Designing a minibinder against a Caldicellulosiruptor cupin

The target was a cupin domain-containing protein from Caldicellulosiruptor acetigenus, or possibly one domain of it. The site lay across its beta strands and their adjoining loops, where an 81-residue minibinder met it with a strand, a loop and two helices. All structures and binding changes here were computed, not measured.

Target sequence: MAYYKKGQKNIVERHMHDCDEYYFVLEGKLKVISEEKEYILEKGDMLWTKMGDFHEIVEALEDPTMFWLEGPLMGKRRKGHQYEL

Starting binder: QKFKKKRLKILNMPDGFLSASHIKFIINGLKEQVEELKNSGQSEKNLKNIEALKDYIAKFKVLLKKGGVEANAEVEVEVAQ

Predicted starting complex, target first:
């Protein structure tokens, strides 16, 4: 869970993951860019960022509360290795 | 009992279908967060966040019964209140 204040900018820099991510907003509004498209997220939205997609959290618009999930690793041929390998 | 149309907007699904297995994963992750908040105390903030997470869970359960959702569609669901 993450909490930001209205007017915060460049909250999470552009990056990608080796799994899917799902962004949820529990309160307020959050601006996200995913693969050069801008999304304004609010309560009742889910943003699905696919594995390998570049995305960033740009701005807190209305004191957002957000939650996110990472995975599942759908389509893997086997269970992924632990990060220790 | 009233049924309300509640918005669930699924964004950035360029080629994907949100399958039943995706939805089950999402529901499980949301439920785990609800339990984590319950275990961290009963502050007003935690209770508000639990309510919002449960609202998402209810919406995804409706979609699960339909067997998934087509990509690039904004979805409105009816949820019993």

The binder's strand paired with the backbone of target Gly44, Met46 and Trp48, and its helices covered a hydrophobic surface that included target Tyr22, Phe24, Leu26 and Phe67. All substitutions were made in the binder.

Round 1 tried P14R+K45R+K48R+N49L. Binder Pro14 had no steady partner, Lys45 touched target Tyr3, Lys48 paired with target Glu27, and Asn49 met target Met1, Tyr3 and Leu26. After these substitutions the binder was predicted to bind tighter, and it became the working design. Arg14 formed a salt bridge with target Asp53, Arg45 hydrogen-bonded to target Thr65, and Arg48 kept the existing bridge. Leu49 lay against target Met1, Leu26, Glu27 and Thr65. Both the added charge pair and the nonpolar packing may have helped.

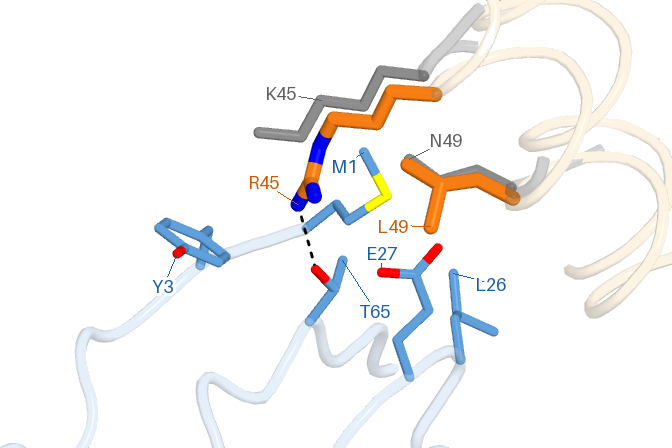
N49L and K45R near target Met1, Tyr3, Leu26, Glu27 and Thr65, with old side chains gray, new ones orange and target residues blue. Here and below, any dashes link polar atoms that lie close in one sampled model; the discussion ignores those that don't recur across predictions.

Round 2 tried R7N+L18I+H22M+G29F. Binder Arg7 had bonded to target Lys43 and Asp45, Leu18 covered target Met46 and Trp48, His22 touched that tryptophan, and Gly29 made little contact. With these introduced, the modelled complex was weaker. Phe29 reached target Phe67, Trp68 and Leu69, and Met22 met target Tyr22, but Asn7 lost the arginine's bonds and Ile18 lost target Met46. The losses apparently outweighed the new packing.

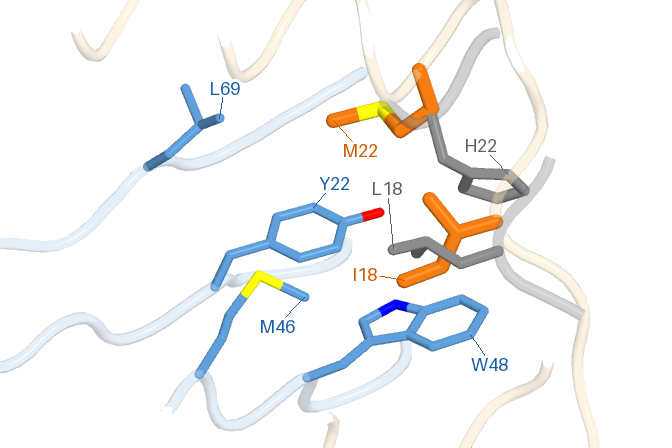
L18I and H22M with target Tyr22, Met46, Trp48 and Leu69.

Round 3 tried R7I+L11R+R14Q+G29I. Binder Arg7 and Arg14 had paired with target aspartates, Leu11 rested on target Tyr39 and Leu47, and Gly29 grazed target Phe67 and Leu69. The variant's computed affinity was lower than the working design's. Arg11 kept the strand pairing and bridged to target Asp45, and Ile29 added packing, but the bridges from positions 7 and 14 disappeared, perhaps a poor exchange.

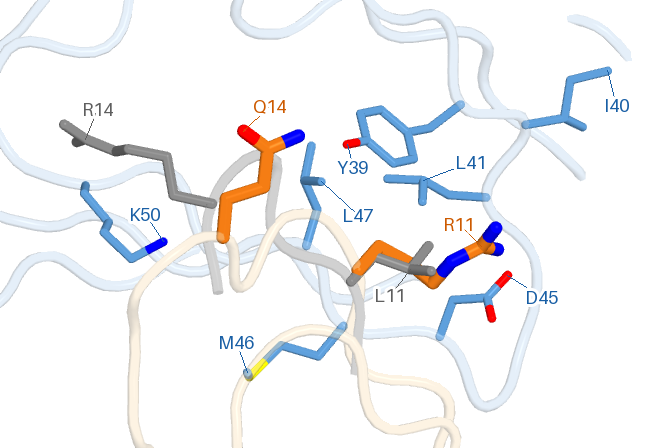
L11R and R14Q with target Tyr39, Asp45, Leu47 and Lys50.

Round 4 tried F17W+G29E+R48F. Binder Phe17 and Gly29 had only skimmed the surface, while Arg48 paired with target Glu27. This binder was expected to bind about as avidly as the working design, which was retained. Trp17 stayed marginal, Glu29 touched target Leu69, and Phe48 leaned on target Glu27. The lost salt bridge seemed either dispensable or compensated.

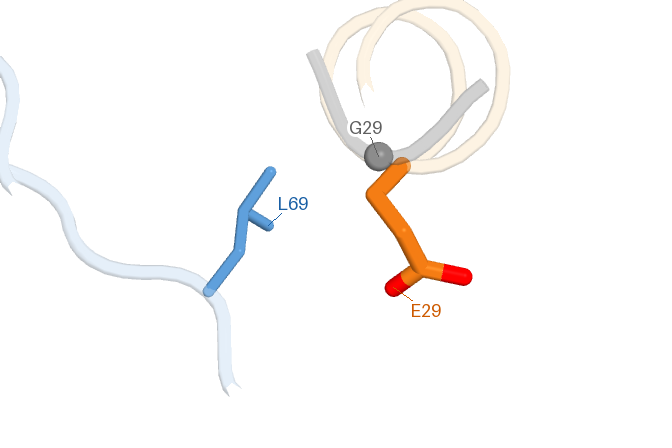
G29E beside target Leu69.

Round 5 tried L8Q+I10V+L18M. Binder Leu8 had grazed target Gly44, and Ile10 and Leu18 both lay against target Met46. Afterward the binder was predicted to bind more loosely. Gln8 remained peripheral and Met18 additionally reached target Tyr22, but Val10 hardly met target Met46, and some strand pairing was lost. Thinner packing around that methionine may have contributed.

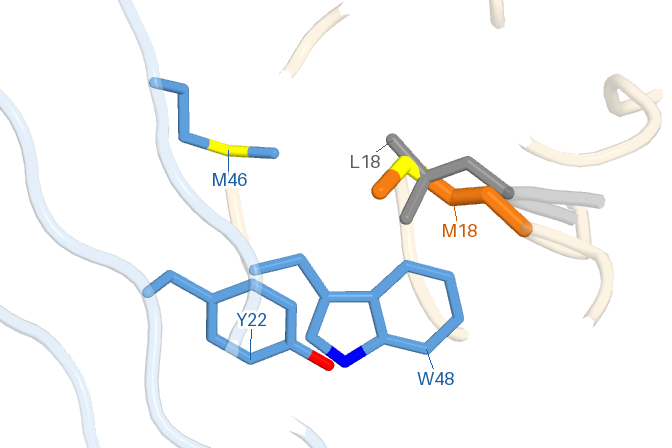
L18M with target Tyr22, Met46 and Trp48.

Round 6 tried R7E+L53A+D55Q. Binder Arg7 had bonded to target Lys43 and Asp45, Leu53 touched target Leu26 and Phe67, and Asp55 had no regular partner. With these in place, the modelled complex was about as tight, and the working design stayed. Glu7 and Ala53 made only faint contact and Gln55 none that lasted. This suggested that losing Arg7 was not the main problem in rounds 2 and 3.

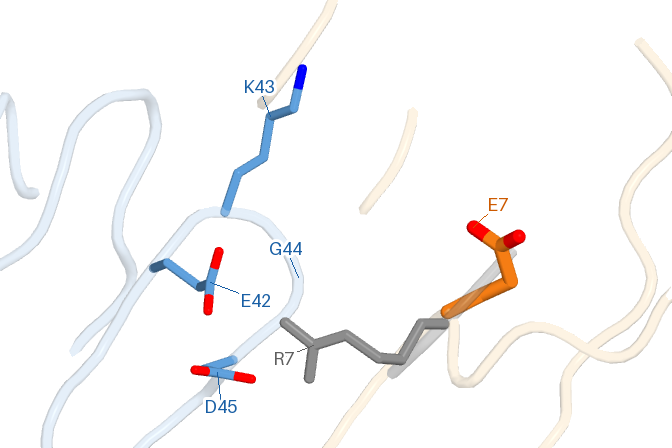
R7E with target Glu42, Lys43, Gly44 and Asp45.

Round 7 tried F3L+F17R+H22Q. Binder Phe3 had no stable contact, while Phe17 brushed target Trp48 and His22 rested on it. The variant's predicted affinity was higher, and it became the working design. Gln22 hydrogen-bonded to target Tyr22, and binder Arg14 gained a bridge to target Glu35. Since Leu3 and Arg17 added no contacts, the glutamine was a plausible cause, though it was not tested alone.

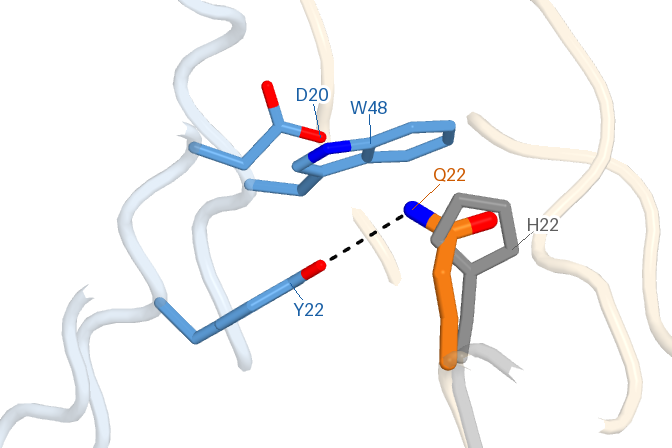
H22Q with target Asp20, Tyr22 and Trp48.

Round 8 tried L18A+I26D+L53F. Binder Leu18 had covered target Met46 and Trp48, Ile26 sat on target Tyr22, Phe24 and Met46, and Leu53 touched target Leu26. This binder was expected to bind far less avidly than the working design. Ala18 and Asp26 both lost target Met46, although Phe53 reached target Met1. Placing a carboxylate on a hydrophobic patch was probably costly, because it must shed water without gaining a countercharge.

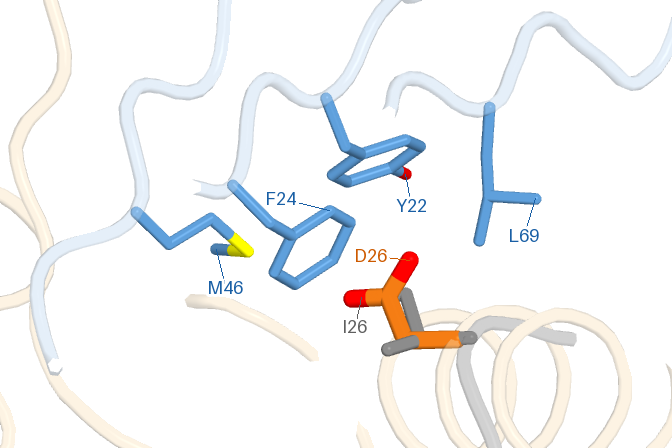
I26D with target Tyr22, Phe24, Met46 and Leu69.

Round 9 tried K9R+M13E+D15G. Binder Lys9 had paired through its backbone with target Gly44 and Met46, Met13 met target Glu35, Lys37 and Tyr39, and the Asp15 backbone bonded to target Lys50. After the change the binder was predicted to bind tighter, and it was carried forward. Glu13 and Gly15 preserved the old contacts. Arg9 kept the pairing and added a salt bridge to target Asp45 and a hydrogen bond to the backbone of target Ile40. Its broad guanidinium group, able to serve several partners, may have secured the strand.

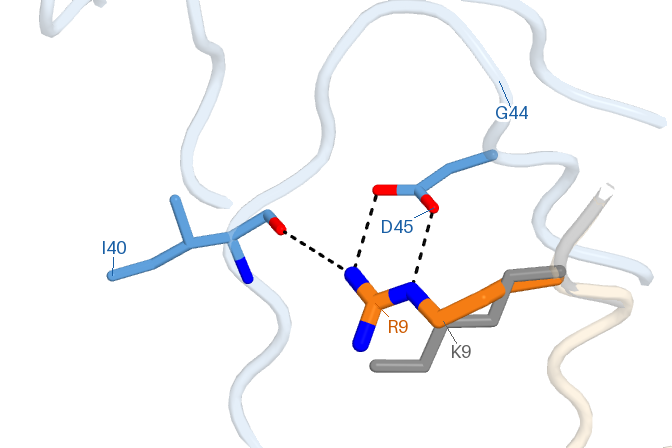
K9R with target Ile40, Gly44 and Asp45.

Round 10 tried L8N+G15L+L18Y. Binder Leu8 had skimmed target Gly44, Gly15 bonded to target Lys50, and Leu18 lay on target Met46 and Trp48. With these introduced, the computed complex was much weaker. Tyr18 kept the same partners, but Asn8 lost contact, Leu15 lost the backbone bond, and the strand pairing frayed. Bulkier side chains may have distorted the loop.

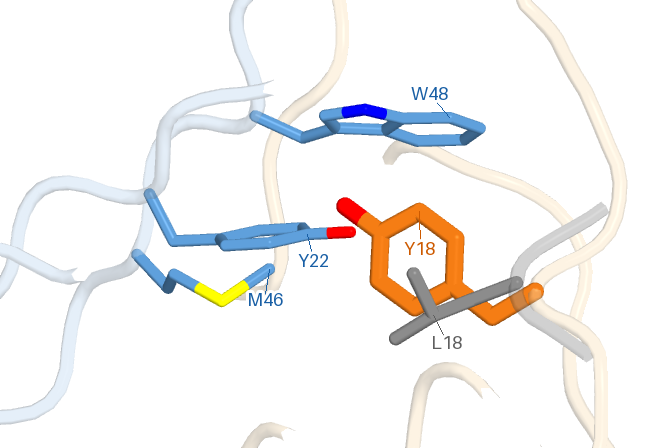
L18Y with target Tyr22, Met46 and Trp48.

Round 11 tried L18Y+I26V+L30A. Binder Leu18 and Ile26 had shared target Met46, and Leu30 covered target Phe24 and Phe67. The variant's modelled affinity was far below the working design's. Tyr18 extended to target Tyr22, Val26 traded target Met46 for Leu69, and Ala30 scarcely reached the surface. The smaller helix residues probably left the hydrophobic patch poorly filled, and the tyrosine may also have hurt.

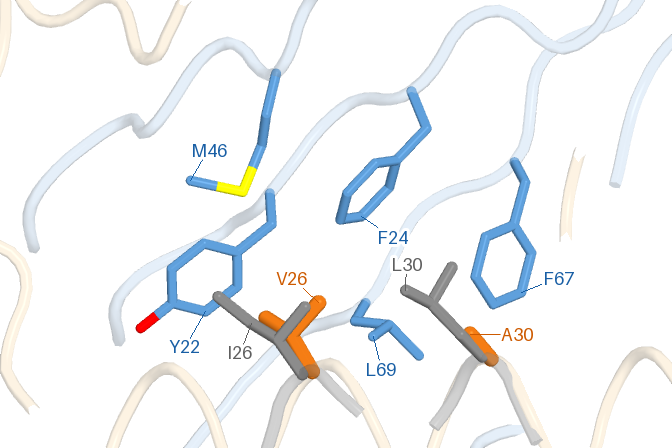
I26V and L30A with target Tyr22, Phe24, Met46, Phe67 and Leu69.

Round 12 tried L18Q+F25I+Q33V. Binder Leu18 had touched target Met46 and Trp48, Phe25 lay over target Tyr22, Glu70 and Gly71, and Gln33 met target Phe67. This binder was expected to bind much less avidly. Val33 kept its partner, but Gln18 lost target Met46 and Ile25 touched only target Pro72. Reduced nonpolar coverage was the likely reason.

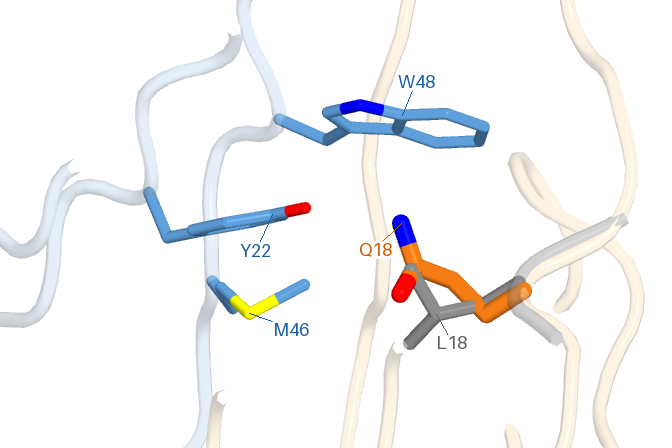
L18Q with target Tyr22, Met46 and Trp48.

Round 13 tried Q22F+I26Y+F60V. Binder Gln22 by then hydrogen-bonded to target Asp20 and Tyr22, while Ile26 and Phe60 shared target Phe24 and Met46. After these substitutions the binder was predicted to bind far more loosely. Phe22 moved to target Pro72, Tyr26 met target Tyr22 and Leu69, and Val60 had no steady contact. Binder Leu18 also lost its packing, suggesting that the middle of the interface no longer fitted.

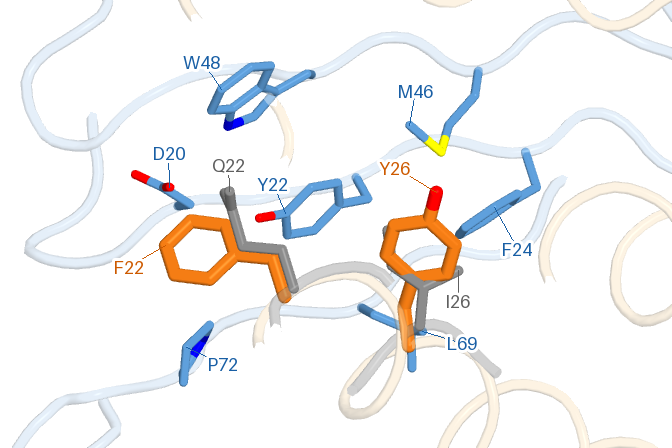
I26Y and Q22F with target Asp20, Tyr22, Phe24, Met46, Leu69 and Pro72.

Round 14 tried R14W+G16V+I26Y+A52F. Binder Arg14 had paired with target Asp53, Gly16 grazed target Trp48, Ile26 occupied the hydrophobic patch, and Ala52 touched target Leu26. With these in place, the modelled complex was far weaker. Tyr26 kept the isoleucine's partners and Val16 and Phe52 added packing, so those contacts did not explain the drop. Crowding was possible, as was an electrostatic cost: Trp14 offered target Asp53 a hydrogen bond but no charge, and binder Glu13 came close to that aspartate.

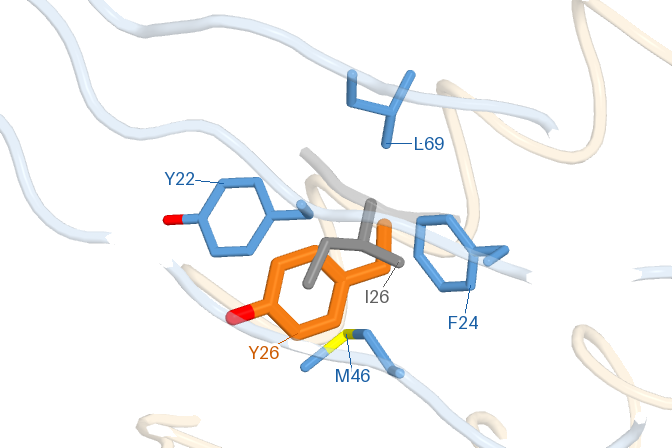
I26Y with target Tyr22, Phe24, Met46 and Leu69.

Round 15 tried R9Q+L18M+Q22E. Binder Arg9 had bonded to target Ile40 and Asp45, Leu18 covered target Met46 and Trp48, and Gln22 bonded to target Asp20 and Tyr22. The variant's predicted affinity was lower than the working design's. Gln9 kept the strand pairing without the arginine's extra bonds, and Met18 exchanged target Met46 for Tyr22. Glu22 lost the glutamine's hydrogen bonds and was probably repelled by target Asp20.

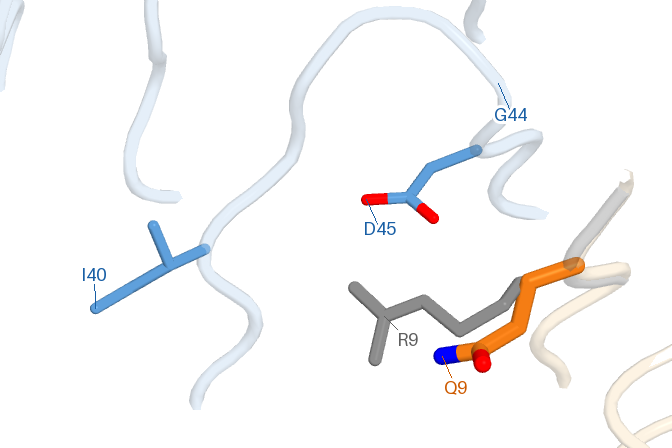
R9Q with target Ile40, Gly44 and Asp45.

Round 16 tried R17Y+Q22D+F25N. Binder Arg17 had brushed target Trp48, while Gln22 and Phe25 engaged target Tyr22 and its surroundings. This binder was expected to bind less avidly than the working design. Tyr17 stayed peripheral, and neither Asp22 nor Asn25 held a contact. These short polar side chains apparently replaced neither the glutamine's reach nor the ring's surface.

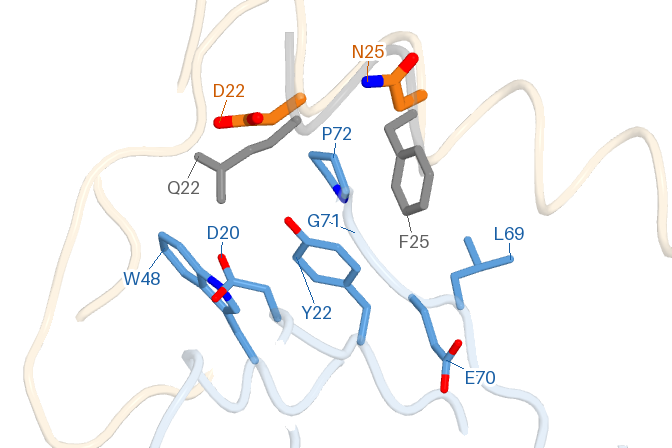
F25N and Q22D with target Asp20, Tyr22, Glu70 and Gly71.

Round 17 tried L8H+G15Q+L30V. Binder Leu8 had grazed target Gly44, Gly15 bonded to target Lys50, and Leu30 rested on target Phe24 and Phe67. Afterward the binder was predicted to bind more loosely. Gln15 kept the backbone bond, and His8 bonded to target Gly44 while binder Arg9 lost its pairing there. Val30 hardly reached the aromatic rings, probably because it was too short.

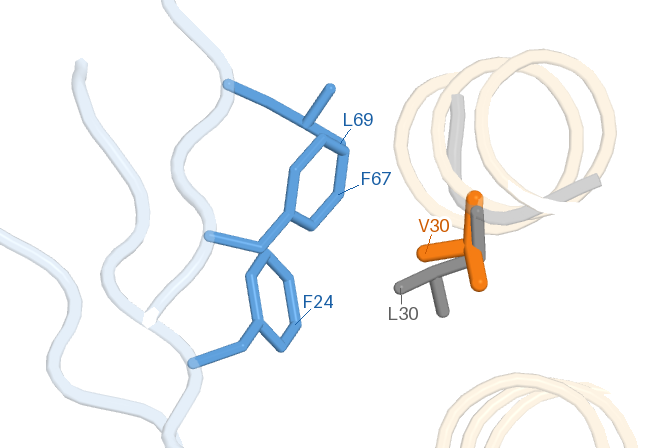
L30V with target Phe24, Phe67 and Leu69.

The best design overall came from round 9 and combined the substitutions of rounds 1, 7 and 9. It was predicted to bind far better than the start, with a confidently modelled interface.

Final binder: QKLKKKRLRILNERGGRLSASQIKFIINGLKEQVEELKNSGQSERNLRLIEALKDYIAKFKVLLKKGGVEANAEVEVEVAQ

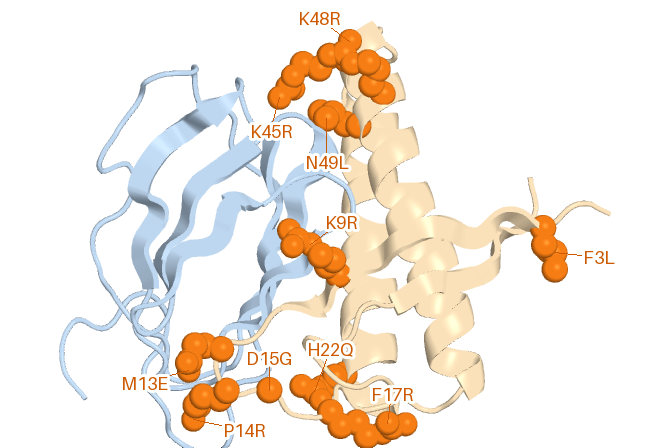
The final complex, with the target pale blue, the binder pale orange and side chains that differ from the start as orange spheres.

Because substitutions always came in groups, the preferences at single positions were inferences. The predictions favored a closely fitted hydrophobic center of binder Leu18, Phe25, Ile26, Leu30 and Phe60 over target Tyr22, Phe24, Met46, Trp48 and Phe67. Every variant that altered one of these fared worse. Binder Tyr56 also packed there and bonded to the target backbone, but was never varied.

Around that center, the predictions favored intact strand pairing through binder positions 9 and 11, arginines at 9 and 14 facing target Asp45 and Asp53, a neutral glutamine at 22, and possibly Arg45 and Leu49 on the second helix. Binder positions 7, 17, 48 and 53 appeared more tolerant. The changes to avoid were shrinking, enlarging or adding polarity to the central hydrophobic residues, crowding the loop at binder positions 15 and 16, and placing an acid beside target Asp20.